# An antibody Fv against a Eubacteriales DUF3791 protein

The starting design is an antibody Fv whose heavy chain (HC) makes most of the contact with the target, a DUF3791 domain-containing protein from Eubacteriales, while the light chain (LC) reaches one edge. All structures and binding outcomes here come from computation, and none has been measured.

Target sequence: MRKDAKQYMLSVVETIIKKYNLSEIESYRLVKYSFLYDSLVKFPDETFHDDIETNADIIYGDYISENLLKM

Starting design: VH: QVQLPESGPRLVKPSETLSLTCSVSGESKIDDDDEWTWIRQHPGKGLEWIGNIIFTGSTIYSPSLKTRLTISIDTSKNQFYLRLNSATAADTAVYYCARLGEPSQILAYYYLVMDVWGQGTTVTVSS VL: DIVMTQSPLSLPVTPGEPASISCRSSQSLLSSRGYNPVDWYLQKPGQSPQLLIYLGSNRFSGVPDRFSGSGSGTYFTLKISRVEAEDVGVYYCMQNRQLPYTFGQGTKVEIK

This is the structural model for those sequences.
Amino acid sequence: MRKDAKQYMLSVVETIIKKYNLSEIESYRLVKYSFLYDSLVKFPDETFHDDIETNADIIYGDYISENLLKM
Amino acid sequence: QVQLPESGPRLVKPSETLSLTCSVSGESKIDDDDEWTWIRQHPGKGLEWIGNIIFTGSTIYSPSLKTRLTISIDTSKNQFYLRLNSATAADTAVYYCARLGEPSQILAYYYLVMDVWGQGTTVTVSS
Amino acid sequence: DIVMTQSPLSLPVTPGEPASISCRSSQSLLSSRGYNPVDWYLQKPGQSPQLLIYLGSNRFSGVPDRFSGSGSGTYFTLKISRVEAEDVGVYYCMQNRQLPYTFGQGTKVEIK
Repeated sequence: MRKDAKQYMLSVVETIIKKYNLSEIESYRLVKYSFLYDSLVKFPDETFHDDIETNADIIYGDYISENLLKM
Repeated sequence: QVQLPESGPRLVKPSETLSLTCSVSGESKIDDDDEWTWIRQHPGKGLEWIGNIIFTGSTIYSPSLKTRLTISIDTSKNQFYLRLNSATAADTAVYYCARLGEPSQILAYYYLVMDVWGQGTTVTVSS
Repeated sequence: DIVMTQSPLSLPVTPGEPASISCRSSQSLLSSRGYNPVDWYLQKPGQSPQLLIYLGSNRFSGVPDRFSGSGSGTYFTLKISRVEAEDVGVYYCMQNRQLPYTFGQGTKVEIK
């Protein structure tokens, strides 16, 4: 992954931590499995146009639906 | 092929700090793909999970050990570490490091397993 | 903490015969997605544990098809259809549903 794409990914992780009070490891797991990780690998420049908080909300919403990392 | 040799002192005195190193070698690097873990095996008992670490240095610890436990990572050396303060005889065990990796590239479900283990190192806590 | 209880703790076997090991959890492991996050490990004499089965029933890469896992909820089984001499060692189940990860106490499989 490009260095700038990794920084964008970590900004989404930090947003999940702050907004939803998840640990960094839990938040990192959510982002790594998400659509966003693949998008950042394949289309980083296009992906940077997307809002960080919007992506964080989508990823957290999927996590709640999945409920695999929390009881 | 990935190898995870553990190293460190084999004898630790009570109240001192147990300190181990896991060196990641072969085809794997400490990066953003995997998690890294410590597990121990007590004499005549089963396996006990100690904690996990990721490349950023963030950790999750076993609640039973959390107050004495520090796991750390040095991505430039491709190593991660275990420190367990205030050792007692109950800490005598074989210590393993392991990689938590995805077992299949086709799972739609994010799931990590301990797919690579080190050879283990025996630590004895005794006077 | 989720307690994993294995049975039997010792299993003497004859080569060529089937073997079955069970593992019970103190609470349901069934996820909201319908998965059972139970992994099975074998520790051969003098070796580190190695993964056999993950997510209840999936064989890990390179594991012979004589090994199978099944079960749901609180009861899980590892079966060996025809035991070979190389299958001796201690088998552990592990729940991967929630932290802390917890292991069964082990089942020692040995040749009669």

Numbering runs sequentially along each chain, without an antibody numbering scheme. Binder residues carry HC or LC, and all others belong to the target.

In CDR-H1, HC Asp33 and HC Glu35 form salt bridges with target Lys32 and Arg29. In CDR-H2, HC Ile54, HC Phe55 and HC Ile60 cover target Ile25 and Tyr28, while HC Thr56 and HC Ser58 hydrogen-bond to Glu24. HC Tyr110 in CDR-H3 lies against target Arg29 and Tyr33, and LC Arg33 pairs with Glu66.

Each round modifies the reference, meaning the best design so far, and is compared with it.

## The HC loops against the target's helices

What does HC S58Y do in CDR-H2? It outperforms the starting design in silico and becomes the reference. The serine touches only target Glu24, whereas the tyrosine spreads across Val13, Ile17 and Glu24 and hydrogen-bonds to Glu14. The pose shifts, and HC Thr56 loses its hydrogen bond to Glu24 as the HC Thr59 backbone gains one. Tyrosine probably suits this site because its ring covers hydrophobic surface and its hydroxyl can meet an acid.

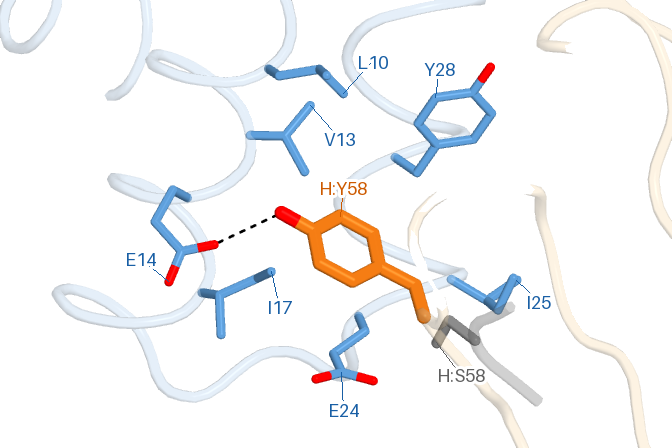
HC S58Y near target Val13, Glu14, Ile17 and Glu24, with the old side chain in gray, the new one in orange and target residues in blue. Here and below, any dashes link polar atoms that lie close in one sampled model; the text counts only contacts that most of the models share.

How does a tyrosine fare in CDR-H3, with HC L112Y? Predicted binding is about the same, so the reference stands. The leucine has no steady target contact, while the tyrosine rests against target Tyr33 and hydrogen-bonds to it. HC Glu102 also engages Tyr33, but HC Tyr110 loses touch with Lys32. The added contacts bring no net benefit.

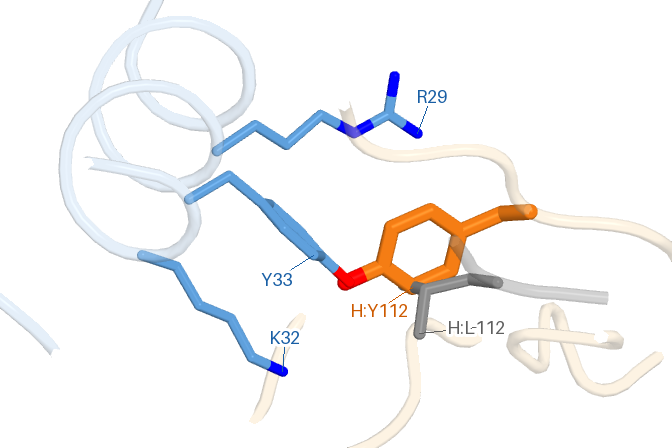
HC L112Y with target Arg29, Lys32 and Tyr33.

What happens when HC I54W and LC L99W are made together? The variant underperforms in silico by a wide margin and is dropped. In the reference, HC Ile54 sits against target Ile25 and Tyr28, and LC Leu99 in CDR-L3 grazes Arg29. With both tryptophans, no reliable pose emerges. A bulky indole may not fit at one or both sites, but this round cannot say which.

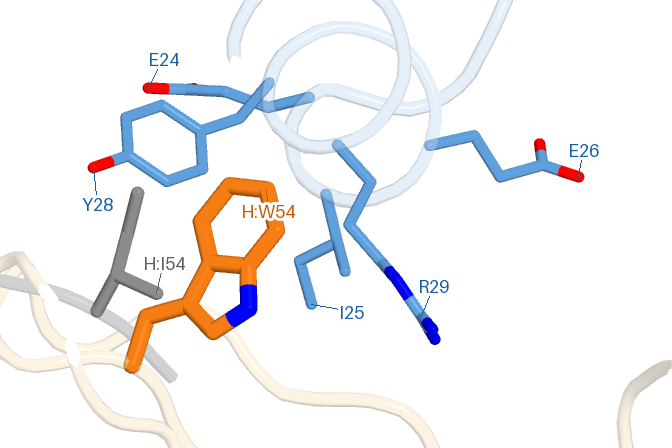
HC I54W with target Ile25, Tyr28 and Arg29.

And what of HC Y110P in CDR-H3? This design is expected to be a stronger binder and takes over as the reference. The tyrosine contacts target Lys32 and Tyr33, and the proline keeps only Tyr33. Meanwhile, HC Glu102 gains packing and a hydrogen bond with Tyr33, and HC Asp33 gains a backbone hydrogen bond with Lys32. Removing the large ring may let these neighbours settle against the target.

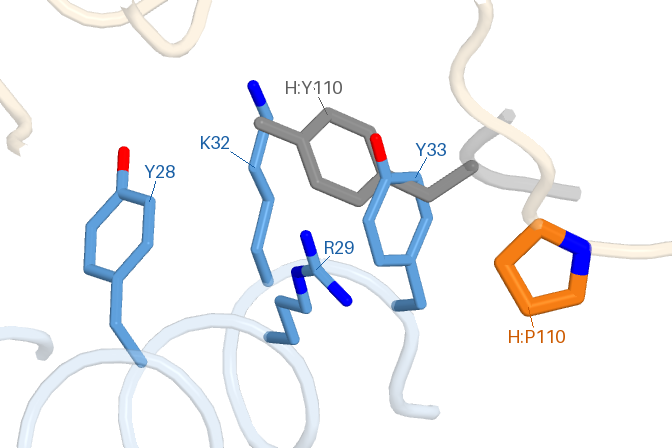
HC Y110P with target Lys32 and Tyr33.

## Around target Lys6, Arg29 and Tyr33

How does the design respond to HC D32A combined with HC F55G? A far weaker binder is expected, and neither substitution is kept. HC Asp32 in the reference has a salt bridge with target Lys6 and backbone hydrogen bonds with Tyr28 and Lys32, while HC Phe55 leans on Tyr28. The variant cannot be placed on the target with confidence. It loses a charge and an aromatic ring at once, so either loss, or the added flexibility of glycine, could be responsible.

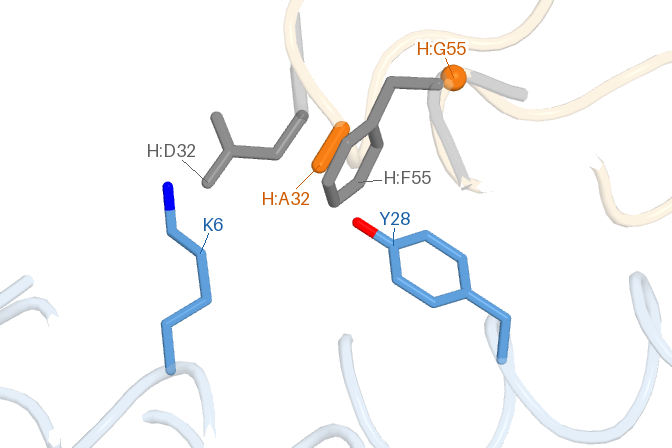
HC D32A and HC F55G with target Lys6 and Tyr28, the variant laid onto the earlier design's pose.

What does HC L112Y do now that HC Pro110 is in place? It underperforms in silico and is set aside. The leucine only brushes target Arg29 and Tyr33, whereas the tyrosine presses on both and hydrogen-bonds to Tyr33. HC Glu102 also gains a salt bridge with Lys32. These contacts do not explain the decline, but the comparison with the earlier round shows that a substitution's effect can depend on its neighbours.

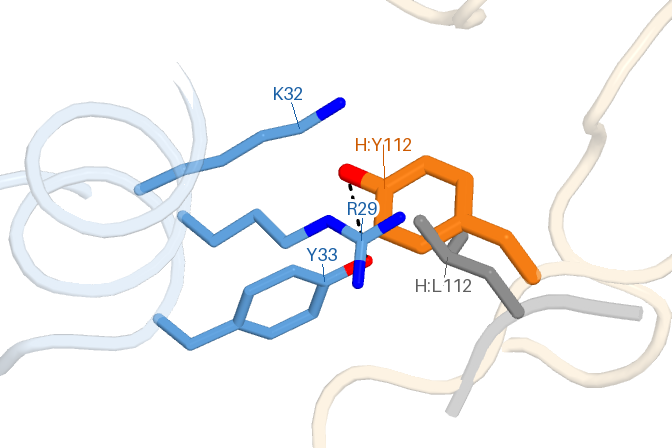
HC L112Y with target Arg29, Lys32 and Tyr33.

What comes of placing an acid in CDR-H2, with HC G57D? The result is expected to be a weaker binder, so the glycine stays. Glycine scarcely reaches target Glu24, while the aspartate forms a salt bridge with Lys6 in a shifted pose. HC Phe55 gains contact with target Met9 and Tyr37, and HC Tyr58 trades Val13 for Leu10. HC Thr56 leaves Leu10, and HC Asp32 loses its backbone hydrogen bond with Tyr28. The rearrangement seems to cost more than the salt bridge returns.

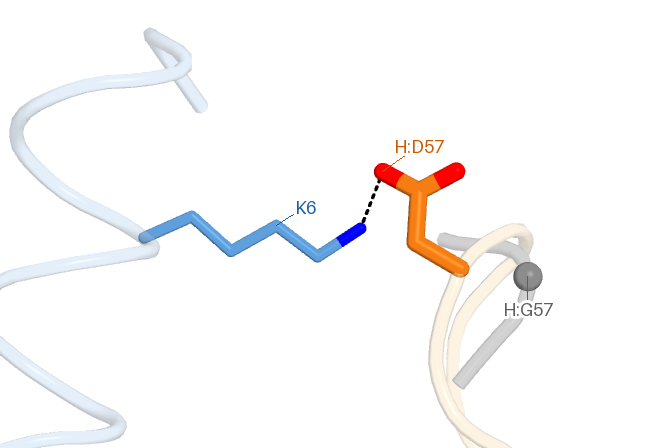
HC G57D with target Lys6, the old binder laid onto the new pose.

What follows from HC E35Y in CDR-H1? In silico it underperforms severely and is discarded. The glutamate forms a salt bridge with target Arg29, and the tyrosine variant has no dependable pose. Because this substitution is made alone, the effect belongs to this position. The likely cause is the lost charge pairing, perhaps compounded by the ring's bulk.

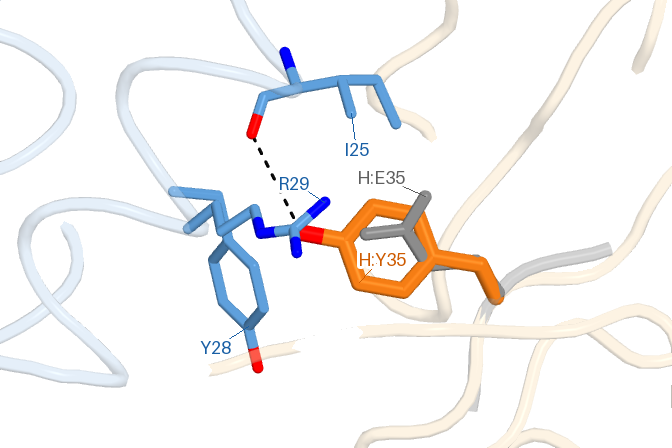
HC E35Y with target Ile25, Tyr28 and Arg29.

How does a positive charge fare in CDR-H3, with HC L112K? It underperforms the reference in silico, and the leucine is retained. Where leucine grazes target Arg29 and Tyr33, lysine lies against Tyr33 and hydrogen-bonds to it, while HC Asp33 loses its backbone hydrogen bond with Lys32. Repulsion from Arg29 could contribute, but uncharged tyrosine also does worse on this reference. Reaching Tyr33 from this position appears to offer no advantage.

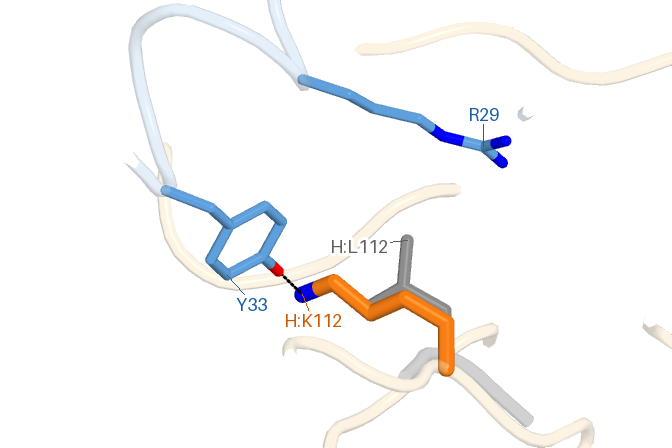
HC L112K with target Arg29 and Tyr33.

## Beside target Ile25 and Tyr33

Does HC I53V in CDR-H2 make a difference? It performs on a par with the reference in silico and is not carried forward. Both isoleucine and valine make only glancing contact with target Ile25, so one methyl group probably matters little here.

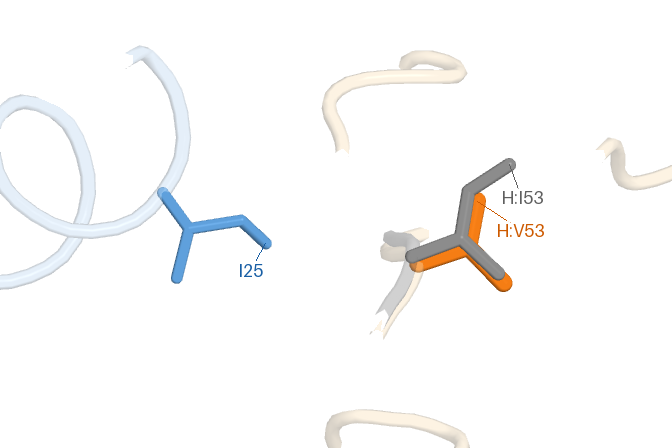
HC I53V with target Ile25.

What about HC I60V together with HC Y109R? The pair outperforms the reference in silico, and both are carried forward. The isoleucine contacts target Ile25, and the shorter valine contacts both Ile25 and Ser23. HC Tyr109 has no steady partner, while the arginine just reaches Tyr33. HC Tyr58 adds contact with Tyr28, although HC Asp33 loses its backbone hydrogen bond with Lys32. A closer fit of CDR-H2 is plausible, but the credit cannot be divided between the substitutions.

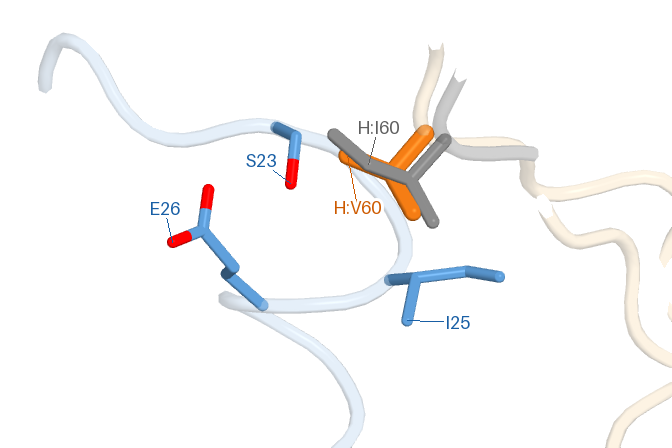
HC I60V with target Ser23, Ile25 and Glu26.

What happens if HC V60I restores the isoleucine while LC S31I alters CDR-L1? This variant is expected to bind more weakly, and the reference holds. HC Ile60 keeps target Ile25 but loses Ser23, and LC Ile31 lacks the serine's faint contact with Lys70. HC Tyr58 comes away from Tyr28 and LC Leu99 from Glu26, while HC Asp33 regains its bond with Lys32. Much of this reverses the previous round, which suggests that valine fits better, though the LC substitution may also contribute.

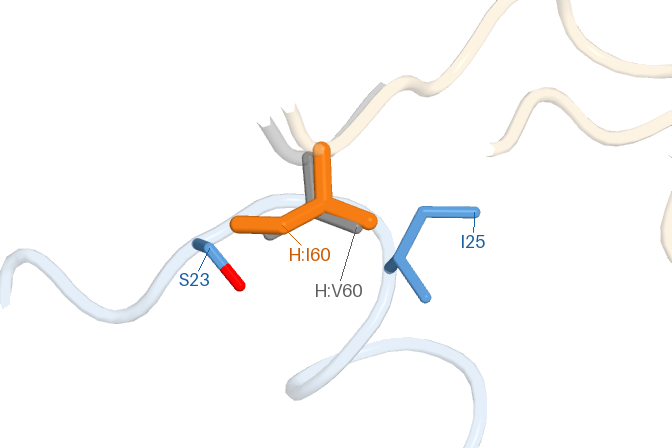
HC V60I with target Ser23 and Ile25.

How does HC P110Q compare? Its expected binding is essentially unchanged, and the proline stays. Both residues rest on target Tyr33, and glutamine adds a hydrogen bond to that residue's backbone. Since flexible glutamine matches proline, the earlier gain probably owes more to removing the tyrosine than to stiffening the loop.

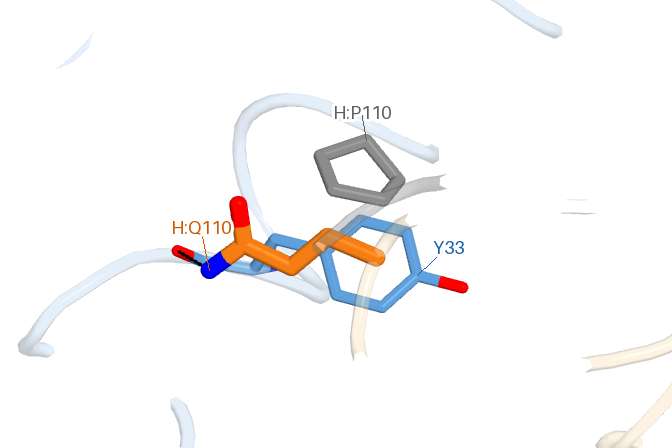
HC P110Q with target Tyr33.

## Near target Lys70 and Tyr28

What does LC S32N do in CDR-L1? It comes out level with the reference in silico and is not adopted. Serine and asparagine both lie against target Lys70, so exchanging these small polar side chains preserves the contact.

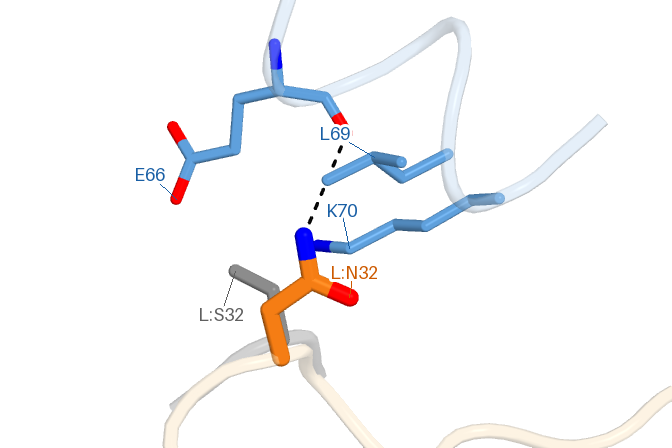
LC S32N with target Glu66, Leu69 and Lys70.

And LC S31T, one position along? Expected binding is again about the same, so the serine remains. Serine only skims target Lys70, and threonine has no steady contact. That faint touch seems dispensable, so its loss alone is unlikely to explain the decline seen with HC V60I and LC S31I.

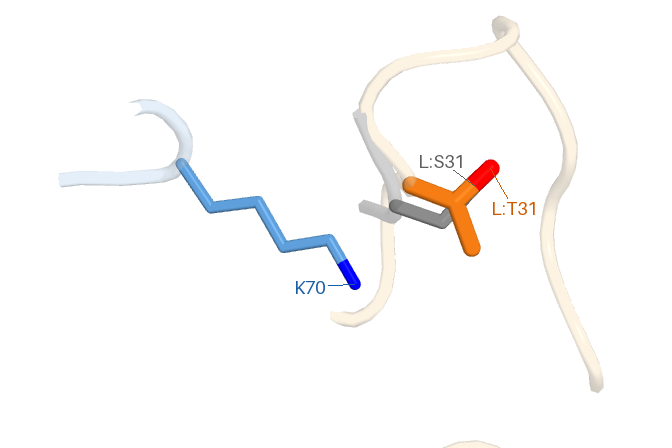
LC S31T with target Lys70.

What changes with a long, charged side chain, as in LC S32K? The variant roughly matches the reference in silico, and the serine is kept. Instead of touching target Lys70, the lysine lies along Glu66 and hydrogen-bonds to the backbone of Ser65. Different partners give a similar outcome, suggesting a tolerant edge of the interface.

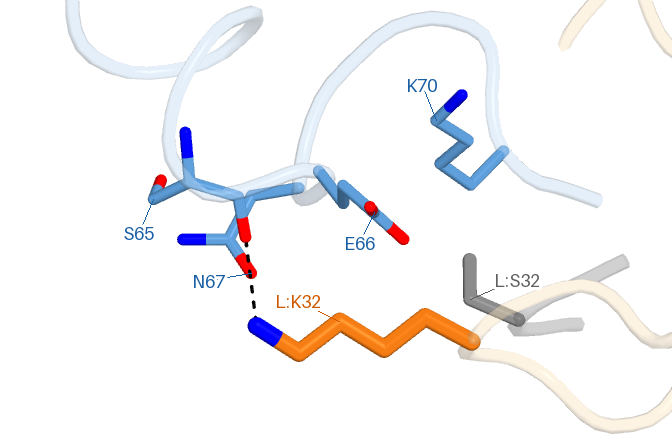
LC S32K with target Ser65, Glu66 and Lys70.

What does an added hydroxyl do in CDR-H2, with HC F55Y? A stronger binder is expected, and this design becomes the reference. Both rings sit against target Tyr28, and no new hydrogen bond appears, so the contacts leave the gain unexplained. The hydroxyl may simply suit a partly exposed ring edge.

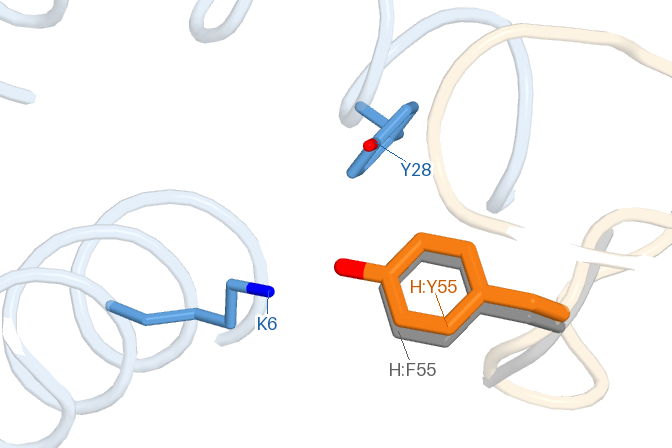
HC F55Y with target Lys6 and Tyr28.

## The whole interface

The best design overall carries HC F55Y, S58Y, I60V, Y109R and Y110P, with the LC unchanged. It far outperforms the starting design in silico, and its interface is predicted with confidence.

Final design: VH: QVQLPESGPRLVKPSETLSLTCSVSGESKIDDDDEWTWIRQHPGKGLEWIGNIIYTGYTVYSPSLKTRLTISIDTSKNQFYLRLNSATAADTAVYYCARLGEPSQILARPYLVMDVWGQGTTVTVSS VL: DIVMTQSPLSLPVTPGEPASISCRSSQSLLSSRGYNPVDWYLQKPGQSPQLLIYLGSNRFSGVPDRFSGSGSGTYFTLKISRVEAEDVGVYYCMQNRQLPYTFGQGTKVEIK

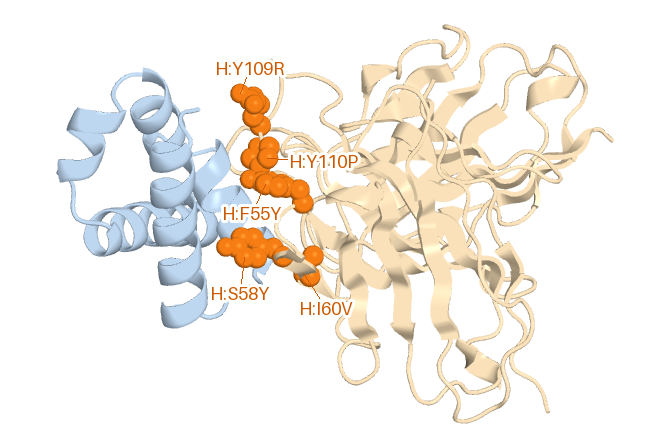
The whole final complex, with the target in pale blue, the binder in pale orange and side chains that differ from the start as orange spheres.

The predictions favor an interface centred on CDR-H2. Tyrosine at HC 58 spans target Val13, Glu14, Ile17, Glu24 and Tyr28, and tyrosine at HC 55 also meets Tyr28. Branched aliphatic side chains, HC Ile54 and HC Val60, cover Ile25, while HC Thr59 hydrogen-bonds to Glu24. In CDR-H1, the models favor keeping HC Glu35 opposite target Arg29, and the best design also retains HC Asp32 opposite Lys6.

At target Tyr33, the predictions prefer proline at HC 110 to tyrosine, with glutamine about as good. HC Arg109 sits alongside, though its own contribution is untested. LC 31 and LC 32 tolerate the polar substitutions tried but gain nothing from them.

The predictions argue against tyrosine at HC 35, aspartate at HC 57, and tyrosine or lysine at HC 112 alongside HC Pro110. They also disfavor the paired tryptophans at HC 54 and LC 99, and stripping the side chains of HC 32 and HC 55 together. Across these models, an extra hydrogen bond or salt bridge is not enough by itself to improve a design.